Tuning an antibody against an ATP synthase delta/epsilon domain

The starting design was an antibody Fv set against the strands and loops of its target, an ATP synthase F1 complex delta/epsilon subunit N-terminal domain-containing protein from Katanobacteria.

Target sequence: MLNTIPKDIKLFLNMQSQDRVFHKGGVETVTGLNDKGEFDILPQHANFISLVRNYIIIDKGLKTEKKFAIAKGILRTTKNRVDIFLD

Starting design: VH: QVQLVQSGAEVKKPGASVKVSCKASGYTFTDYLIHWVRQAPGQGLEWMGYILPAVGFTKYHQNFKDRVTMTRDTSISTAYMELSRLRSDDTAVYYCAREEDDSYAPFVLGYWGQGTTVTVSS VL: DIVMSQSPSSLSASVGDRVTITCKSSQSLAAPNYDGNFLAWYQQKPGKSPKLLIYWASTRASGVPDRFSGSGSGTDFTLTISSLQPEDFATYYCQQFYFPITFGQGTKLEIK

The predicted pose of the binder on its target:
């Protein structure tokens, strides 16, 4: 039997710059900031592309919370995956 | 059904450039990464980079970053790979490939073009 | 870059045989906070483009026959063909999909 993230309850984050990986694995939530403000990505999101700046937070408010300071990047989502391509 | 159709074979001299096209159909072109992979005669597979068609963001393998340019034209659902300052060891079949449907597998290459043979000889 | 080493480089086998191909990575491919490994397997027949067989080490791609299975974790991975068929004559590649993408050098399978 396969060991996978349950399809409807967890995100997979792929966050990287030109030459390094910042996070590539499961997370509970992703929080970003764009010109309209702070936004949260939860599992089962529709396709979405946004610029992001200043910071990315994974697992905001949880024991596993991490905050990354960034200049800017591109965030895209599908169902349960978030890709963040940092400058 | 997903289909990637590439431009025809090319013969080039050292120092020239080549631009290979990859026309996509059967899906929303802007939703998926397009990767480029090459294979020299009798050799294995070598990843060159990818493009995110929605915004034109690219990532190139270090071995190619000074010579490769990946672009796209979203109006005709077509990706392009241009390799400059060609040398004889650039002789290879060049493939475009789209990432797999499974959203958890972004760098897994589920759909491949038929390949474009580029021959570099004097 | 993560180096992917396949073994053997080539092999010959008969229809009906069980065939095992191994792939070793220079670093662990285990995903943090996700029960999976960043490894895929491809089949390539002469003159054709590669075809995805397995990803996440053990997940069969759509339309891939049940005789193909993948296993392994960390740095050691195996592709198994449980009962070799004539159409399985091909070269097989492993691929890590962490970053940047790299492939094994390939294993050529010849059918006697």
């Amino acid at each position: 039997m396969l060991n996978t993230i349950p399809k409807d309850i967890k995100l997979f984050l792929n966050m990287q710059s030109q030459d390094r990986v910042f996070h590539k694995g499961g997370v509970e939530t992703v929080t970003g900031l764009n010109d309209k403000g702070e936004f949260d990505i939860l599992p089962q999101h529709a396709n979405f592309i946004s610029l992001v700046r200043n910071y990315i937070i994974i697992d905001k408010g949880l024991k596993t919370e991490k905050k990354f300071a960034i200049a800017k990047g591109i965030l895209r989502t599908t169902k349960n995956r978030v890709d963040i391509f940092l400058d | 059904q997903v289909q990637l159709v590439q431009s025809g074979a090319e013969v080039k001299k050292p120092g020239a450039s080549v631009k290979v096209s990859c026309k996509a159909s059967g899906y929303t072109f802007t939703d998926y990464l397009i990767h480029w992979v090459r294979q020299a005669p009798g050799q294995g597979l070598e990843w060159m980079g990818y493009i995110l068609p929605a915004v034109g963001f690219t990532k190139y393998h270090q071995n190619f970053k000074d010579r490769v340019t990946m672009t796209r034209d979203t109006s005709i659902s077509t990706a392009y790979m241009e390799l400059s300052r060609l040398r004889s060891d650039d002789t290879a079949v060049y493939y475009c490939a789209r990432e797999e449907d499974d959203s958890y597998a972004p760098f897994v290459l589920g759909y491949w073009g038929q390949g474009t043979t580029v021959t570099v000889s004097s | 870059d993560i180096v992917m080493s396949q073994s053997p480089s080539s092999l010959s086998a008969s229809v009906g045989d069980r065939v095992t191909i191994t792939c070793k990575s220079s670093q662990s491919l285990a995903a943090p906070n996700y029960d999976g490994n960043f490894l895929a397997w491809y089949q390539q027949k002469p003159g054709k483009s590669p075809k995805l067989l397995i990803y996440w080490a053990s997940t069969r791609a759509s339309g891939v026959p049940d005789r193909f299975s993948g296993s392994g974790s960390g740095t050691d991975f195996t592709l198994t063909i449980s009962s070799l068929q004539p159409e399985d004559f091909a070269t097989y590649y492993c691929q890590q999909f962490y970053f940047p993408i790299t492939f094994g050098q390939g294993t050529k399978l010849e059918i006697k």

Antibody residues are marked HC (heavy chain) or LC (light chain) and numbered sequentially along each chain; unmarked residues are the target's. The heavy chain covered target F85 and formed salt bridges with R76 and R81, while the light chain lay over F12, V21 and K24. All structures and binding effects described here were computed, not measured.

1. The first candidate combined HC L52K/LC T59D. The leucine had rested against target R76 and F85, while the threonine had no steady contact. Predicted affinity was far lower, and no reliable pose emerged. A lysine beside R76 may have been repelled, though the two replacements were not tested separately.

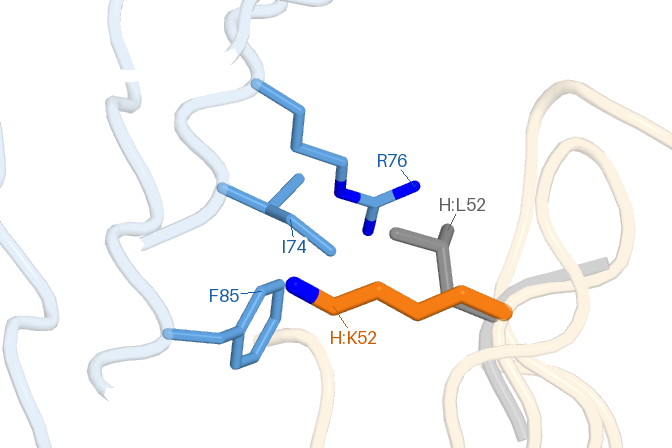
HC L52K overlaid on the earlier pose near I74, R76 and F85, with the old side chain gray, the new one orange and target residues blue. Each close-up shows one of several predicted models, with close polar atoms joined by dashes; a bond that most other predictions lack is treated as absent in the text.

2. HC S103Y replaced a serine whose backbone hydrogen-bonded to target R81. Predicted affinity was about the same. The tyrosine lay against T78, K79 and R81, perhaps gaining in packing what it gave up with the hydrogen bond.

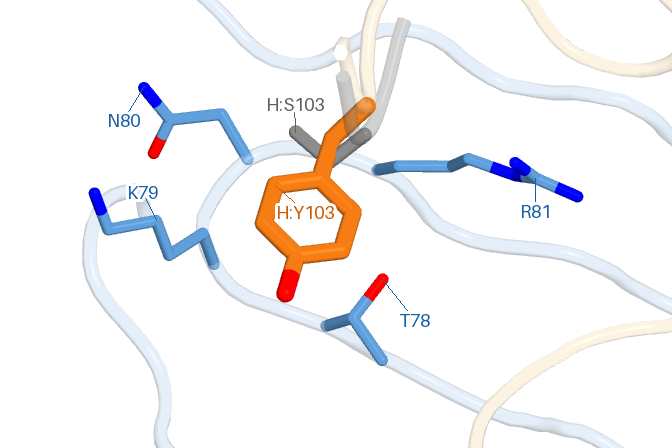
HC S103Y beside target T78, K79, N80 and R81.

3. LC S58Q lengthened a CDR-L2 residue with no lasting hold on the target. Predicted affinity hardly moved. The glutamine reached T4, but this peripheral contact apparently added little.

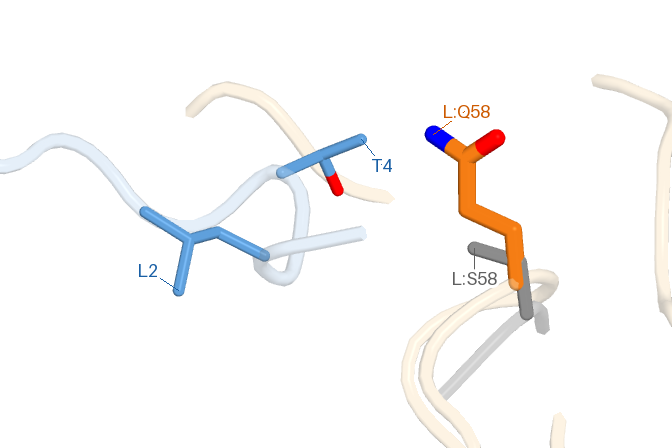
LC S58Q with target L2 and T4.

4. HC S103N/LC F38L changed the serine bonded to target R81 and a phenylalanine touching F12 and K24. The candidate had lower predicted affinity and could not be placed with confidence. Losing the aromatic ring was a plausible cause, although the asparagine may have contributed.

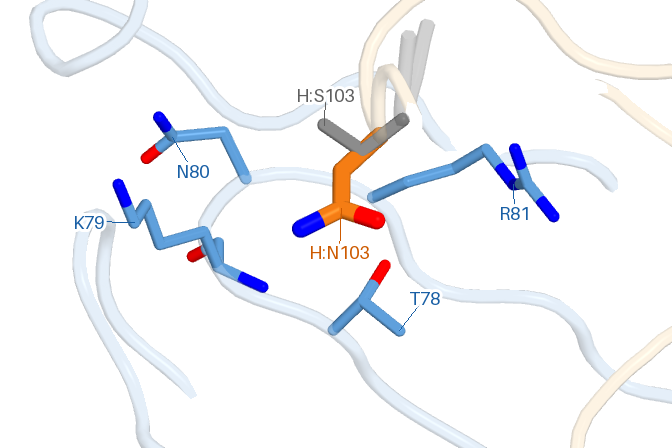
HC S103N near target T78, K79, N80 and R81.

5. In LC D35E/F99Y, the aspartate had no regular partner, while the phenylalanine had contacted target Q16, D19 and V21. Predicted affinity stayed level. The glutamate found no partner either, and the tyrosine exchanged the D19 contact for a hydrogen bond to the Q18 backbone, seemingly an even trade.

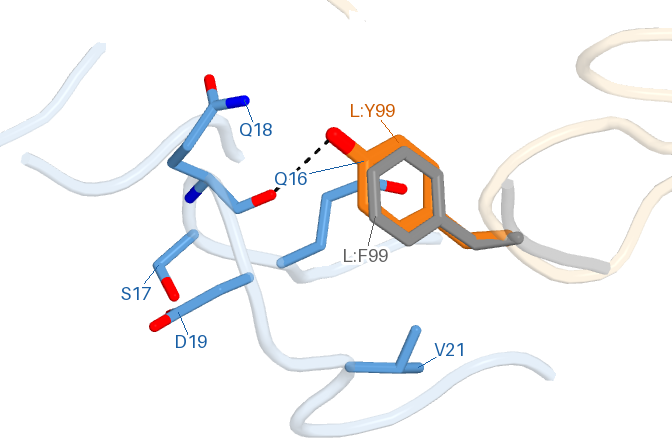
LC F99Y among target Q16, Q18, D19 and V21.

6. HC L33R/LC T59N replaced a leucine that grazed target R76 and F85, plus the uninvolved threonine. Predicted affinity fell sharply, leaving no trustworthy pose. As in the first candidate, positive charge near R76 was a likely problem, but both candidates also changed LC T59.

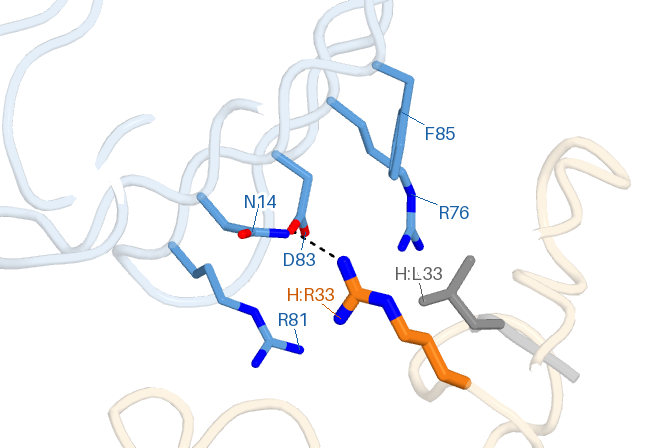
HC L33R near target R76, R81, D83 and F85.

7. HC P106E put an acid where proline had leaned on target R81. Predicted affinity was essentially unchanged. The glutamate hydrogen-bonded to N14 and Q16, but both it and HC E99 sat near the negative D83, and HC Y104 lost its bond to the K10 backbone. Gains and costs probably cancelled.

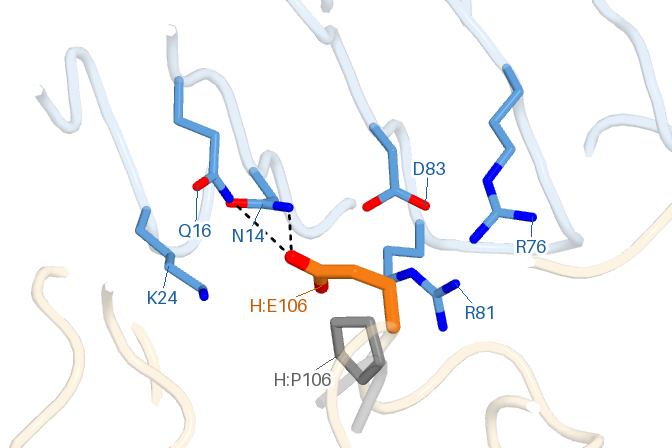
HC P106E with target N14, Q16, R81 and D83.

8. HC E99W replaced the glutamate that formed salt bridges with target R76 and R81. Much lower predicted affinity followed, with no dependable pose. Tryptophan could not balance those charges, and its bulk may also have fitted poorly.

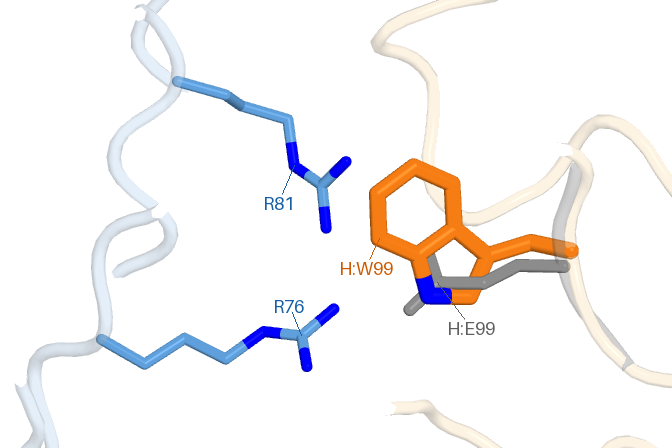
HC E99W overlaid on the earlier pose beside target R76 and R81.

9. HC A105S/LC P32E changed an alanine without steady contacts and a proline that touched target K24 and G25 and shared a backbone hydrogen bond with G26. Predicted affinity was far higher, and this candidate succeeded the starting design as the best design so far. The serine only brushed N14 and R81, and the glutamate kept just the G26 bond, but the pose shifted. HC L33 settled on F85 and HC D102 gained a salt bridge to K79, while HC Y104 let go of K10 and N80 and HC E99 approached the like-charged D83. The new seating probably explained the gain, which could not be assigned to either replacement alone.

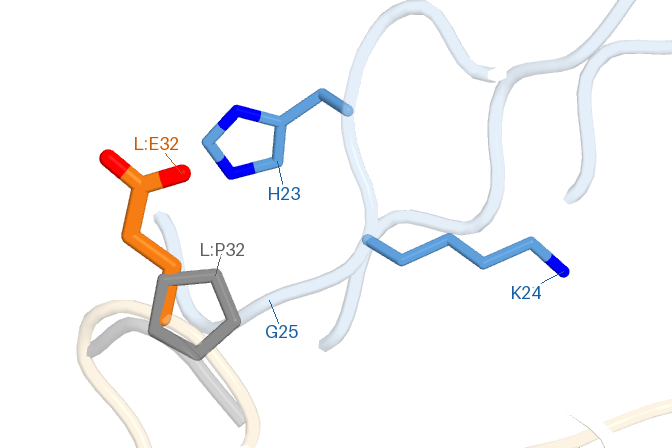
LC P32E beside target H23, K24 and G25.

10. HC Y104L replaced a tyrosine that now rested on target F12, its backbone bonded to N14. Predicted affinity rose, making this the best design so far and the base for later candidates. The leucine kept both contacts and added I5 and I9. A branched, nonpolar side chain likely suited this hydrophobic patch better than a ring with a polar tip.

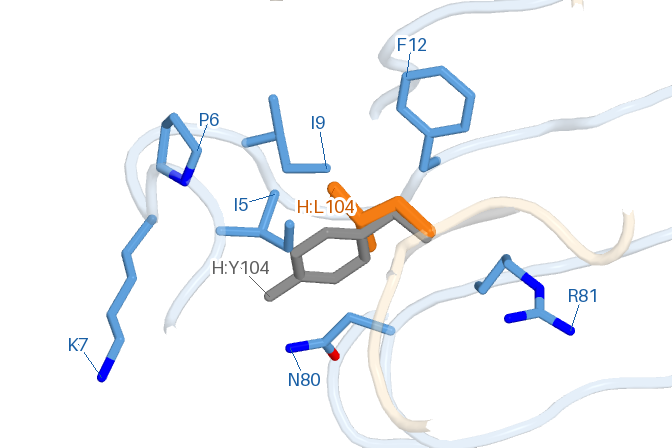
HC Y104L near target I5, I9 and F12.

11. LC Y98F removed the hydroxyl from a tyrosine that lay on target V21 and K24 and bonded to K24 through its backbone. Predicted affinity was lower. Those contacts survived, but neighboring LC F99 lost touch with D19 and R20. The hydroxyl may have helped position the loop, though the contacts did not show how.

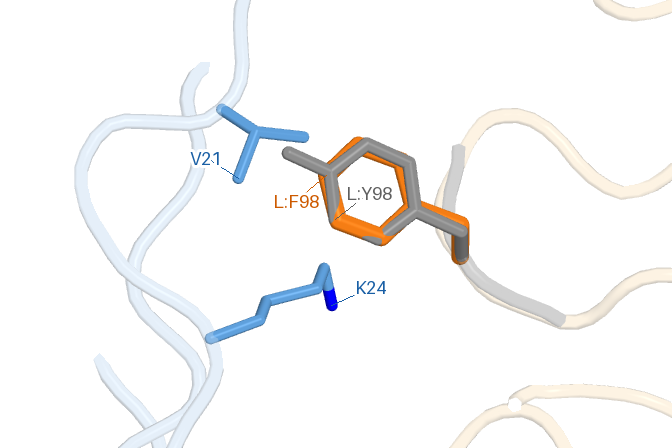
LC Y98F against target V21 and K24.

12. HC S103R/F107Y altered a serine now skimming target I5 and R81, and a phenylalanine touching Q16. The pair lowered predicted affinity. The tyrosine kept Q16 and the arginine only grazed N80 and R81. Despite some new contacts elsewhere, HC D102 lost its K79 salt bridge and HC P106 left N14, suggesting that CDR-H3 had been unsettled.

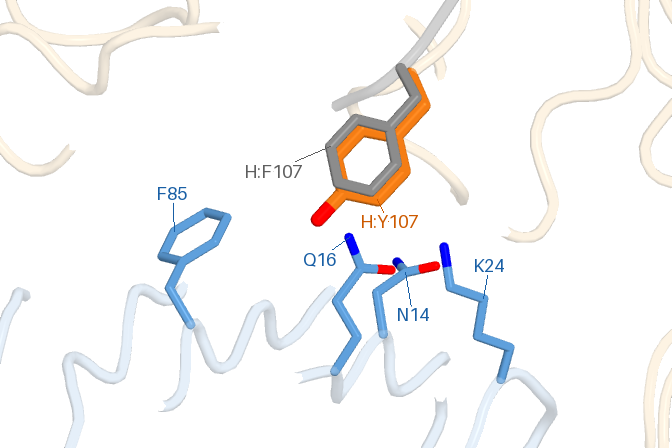
HC F107Y with target N14, Q16, K24 and F85.

13. HC L104R/LC E32P changed the leucine on target I5, I9 and F12 and reverted the glutamate whose backbone bonded to G26. Predicted affinity came out lower. The arginine lost I5, while the proline touched K24 but lacked the G26 bond. Charge in the hydrophobic patch, the reversion, or both could have been responsible.

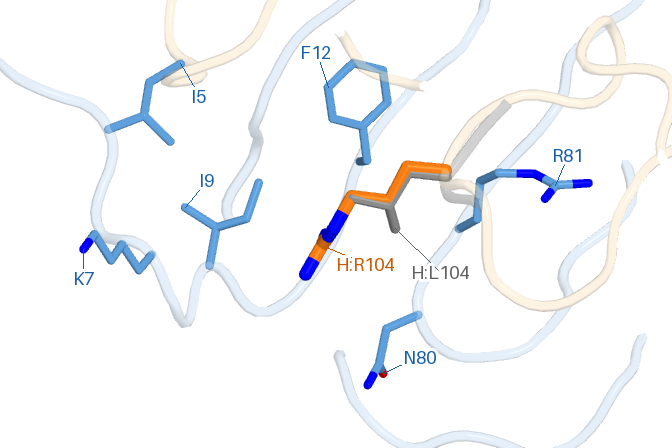
HC L104R near target I5, K7, I9 and F12.

14. LC Y34F trimmed a tyrosine nestled against target I5, P6, I9 and F12. There was little change in predicted affinity. Phenylalanine retained all but I5, suggesting that the ring did most of the work.

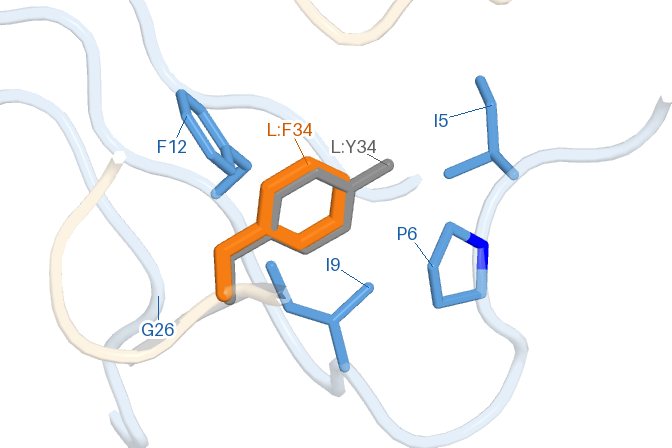
LC Y34F among target I5, P6, I9 and F12.

15. LC R60Y exchanged an arginine with no consistent target contact. Predicted affinity held steady. The tyrosine made none either, so the position probably lay outside the working interface.

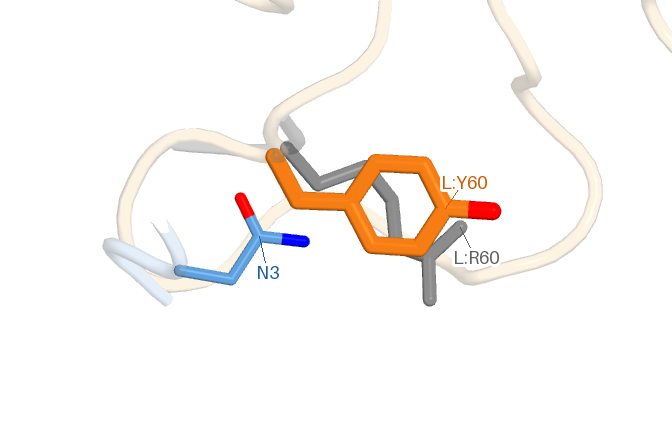
LC R60Y with target N3.

16. HC L33W/LC A31Y enlarged a leucine on target R76 and F85 and an alanine on F12. Predicted affinity dropped. The tryptophan kept F85 and hydrogen-bonded to D83, while the tyrosine met K24 and G25 instead of F12. Other contacts formed, but HC L52 lost F85 and LC E32 lost its G26 bond, so the larger rings may have displaced useful neighbors.

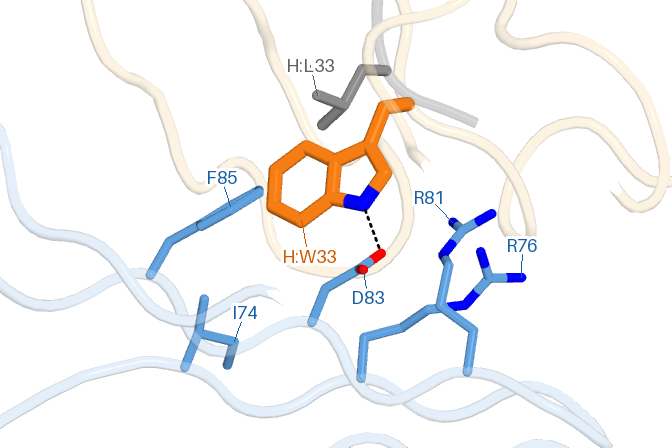
HC L33W beside target R76, D83 and F85.

17. HC L104D/LC E32P again replaced the leucine on target I5, I9 and F12 and the glutamate bonded to G26. Predicted affinity was far lower. The proline held the G26 bond, but the aspartate left I5 and I9 and scarcely reached F12, and HC D102 lost its K79 salt bridge. Only HC position 104 differed from candidate 13, so aspartate fared worse than arginine, probably because it lacked a long nonpolar stem to cover the patch.

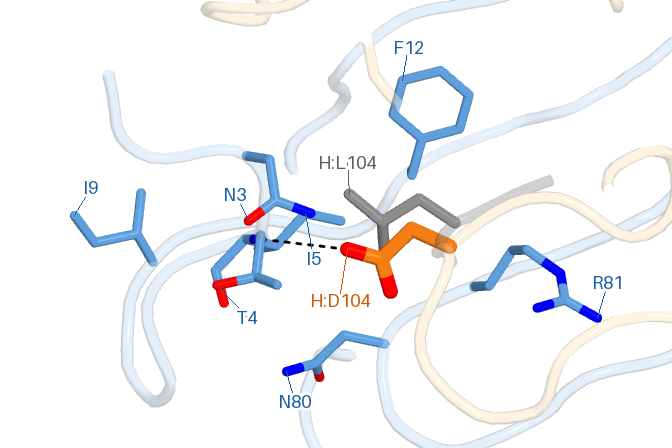
HC L104D near target I5, I9, F12 and R81.

The best design overall was candidate 10, which carried HC Y104L/A105S and LC P32E and had far higher predicted affinity than the start.

Final design: VH: QVQLVQSGAEVKKPGASVKVSCKASGYTFTDYLIHWVRQAPGQGLEWMGYILPAVGFTKYHQNFKDRVTMTRDTSISTAYMELSRLRSDDTAVYYCAREEDDSLSPFVLGYWGQGTTVTVSS VL: DIVMSQSPSSLSASVGDRVTITCKSSQSLAAENYDGNFLAWYQQKPGKSPKLLIYWASTRASGVPDRFSGSGSGTDFTLTISSLQPEDFATYYCQQFYFPITFGQGTKLEIK

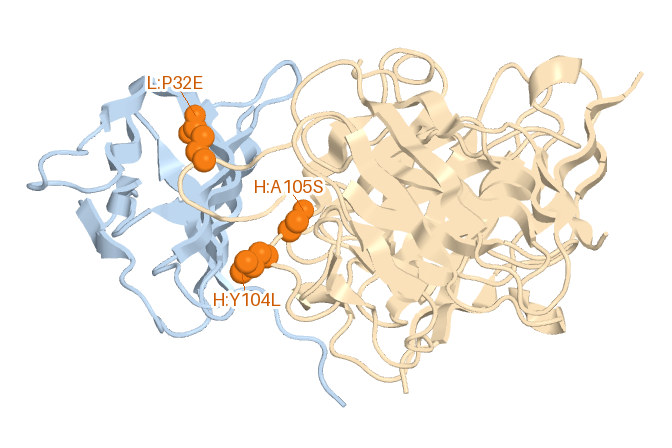
The final complex, with the target pale blue, the binder pale orange and side chains that differ from the start as orange spheres.

Against this target, the predictions favored nonpolar cover for I5, I9 and F12. Leucine was the best residue tried at HC 104, with aromatic rings at LC 34, 38 and 56 around it. HC L33, Y50, L52 and F57 enclosed target F85, while LC Y98 and F99 covered the region around V21. Tyrosine was preferred at LC 98, whereas either tyrosine or phenylalanine served at LC 34 and 99.

The predictions also favored acids facing the target's basic residues: HC E99 at R76 and R81, and HC D102 at K79 in the pose that came with HC S105 and LC E32 together. They argued against trading HC E99 for a bulky neutral residue. With less certainty, because the replacements came in pairs, they also argued against charge at HC 104, positive side chains near R76, a smaller residue at LC 38, and large rings at HC 33 and LC 31.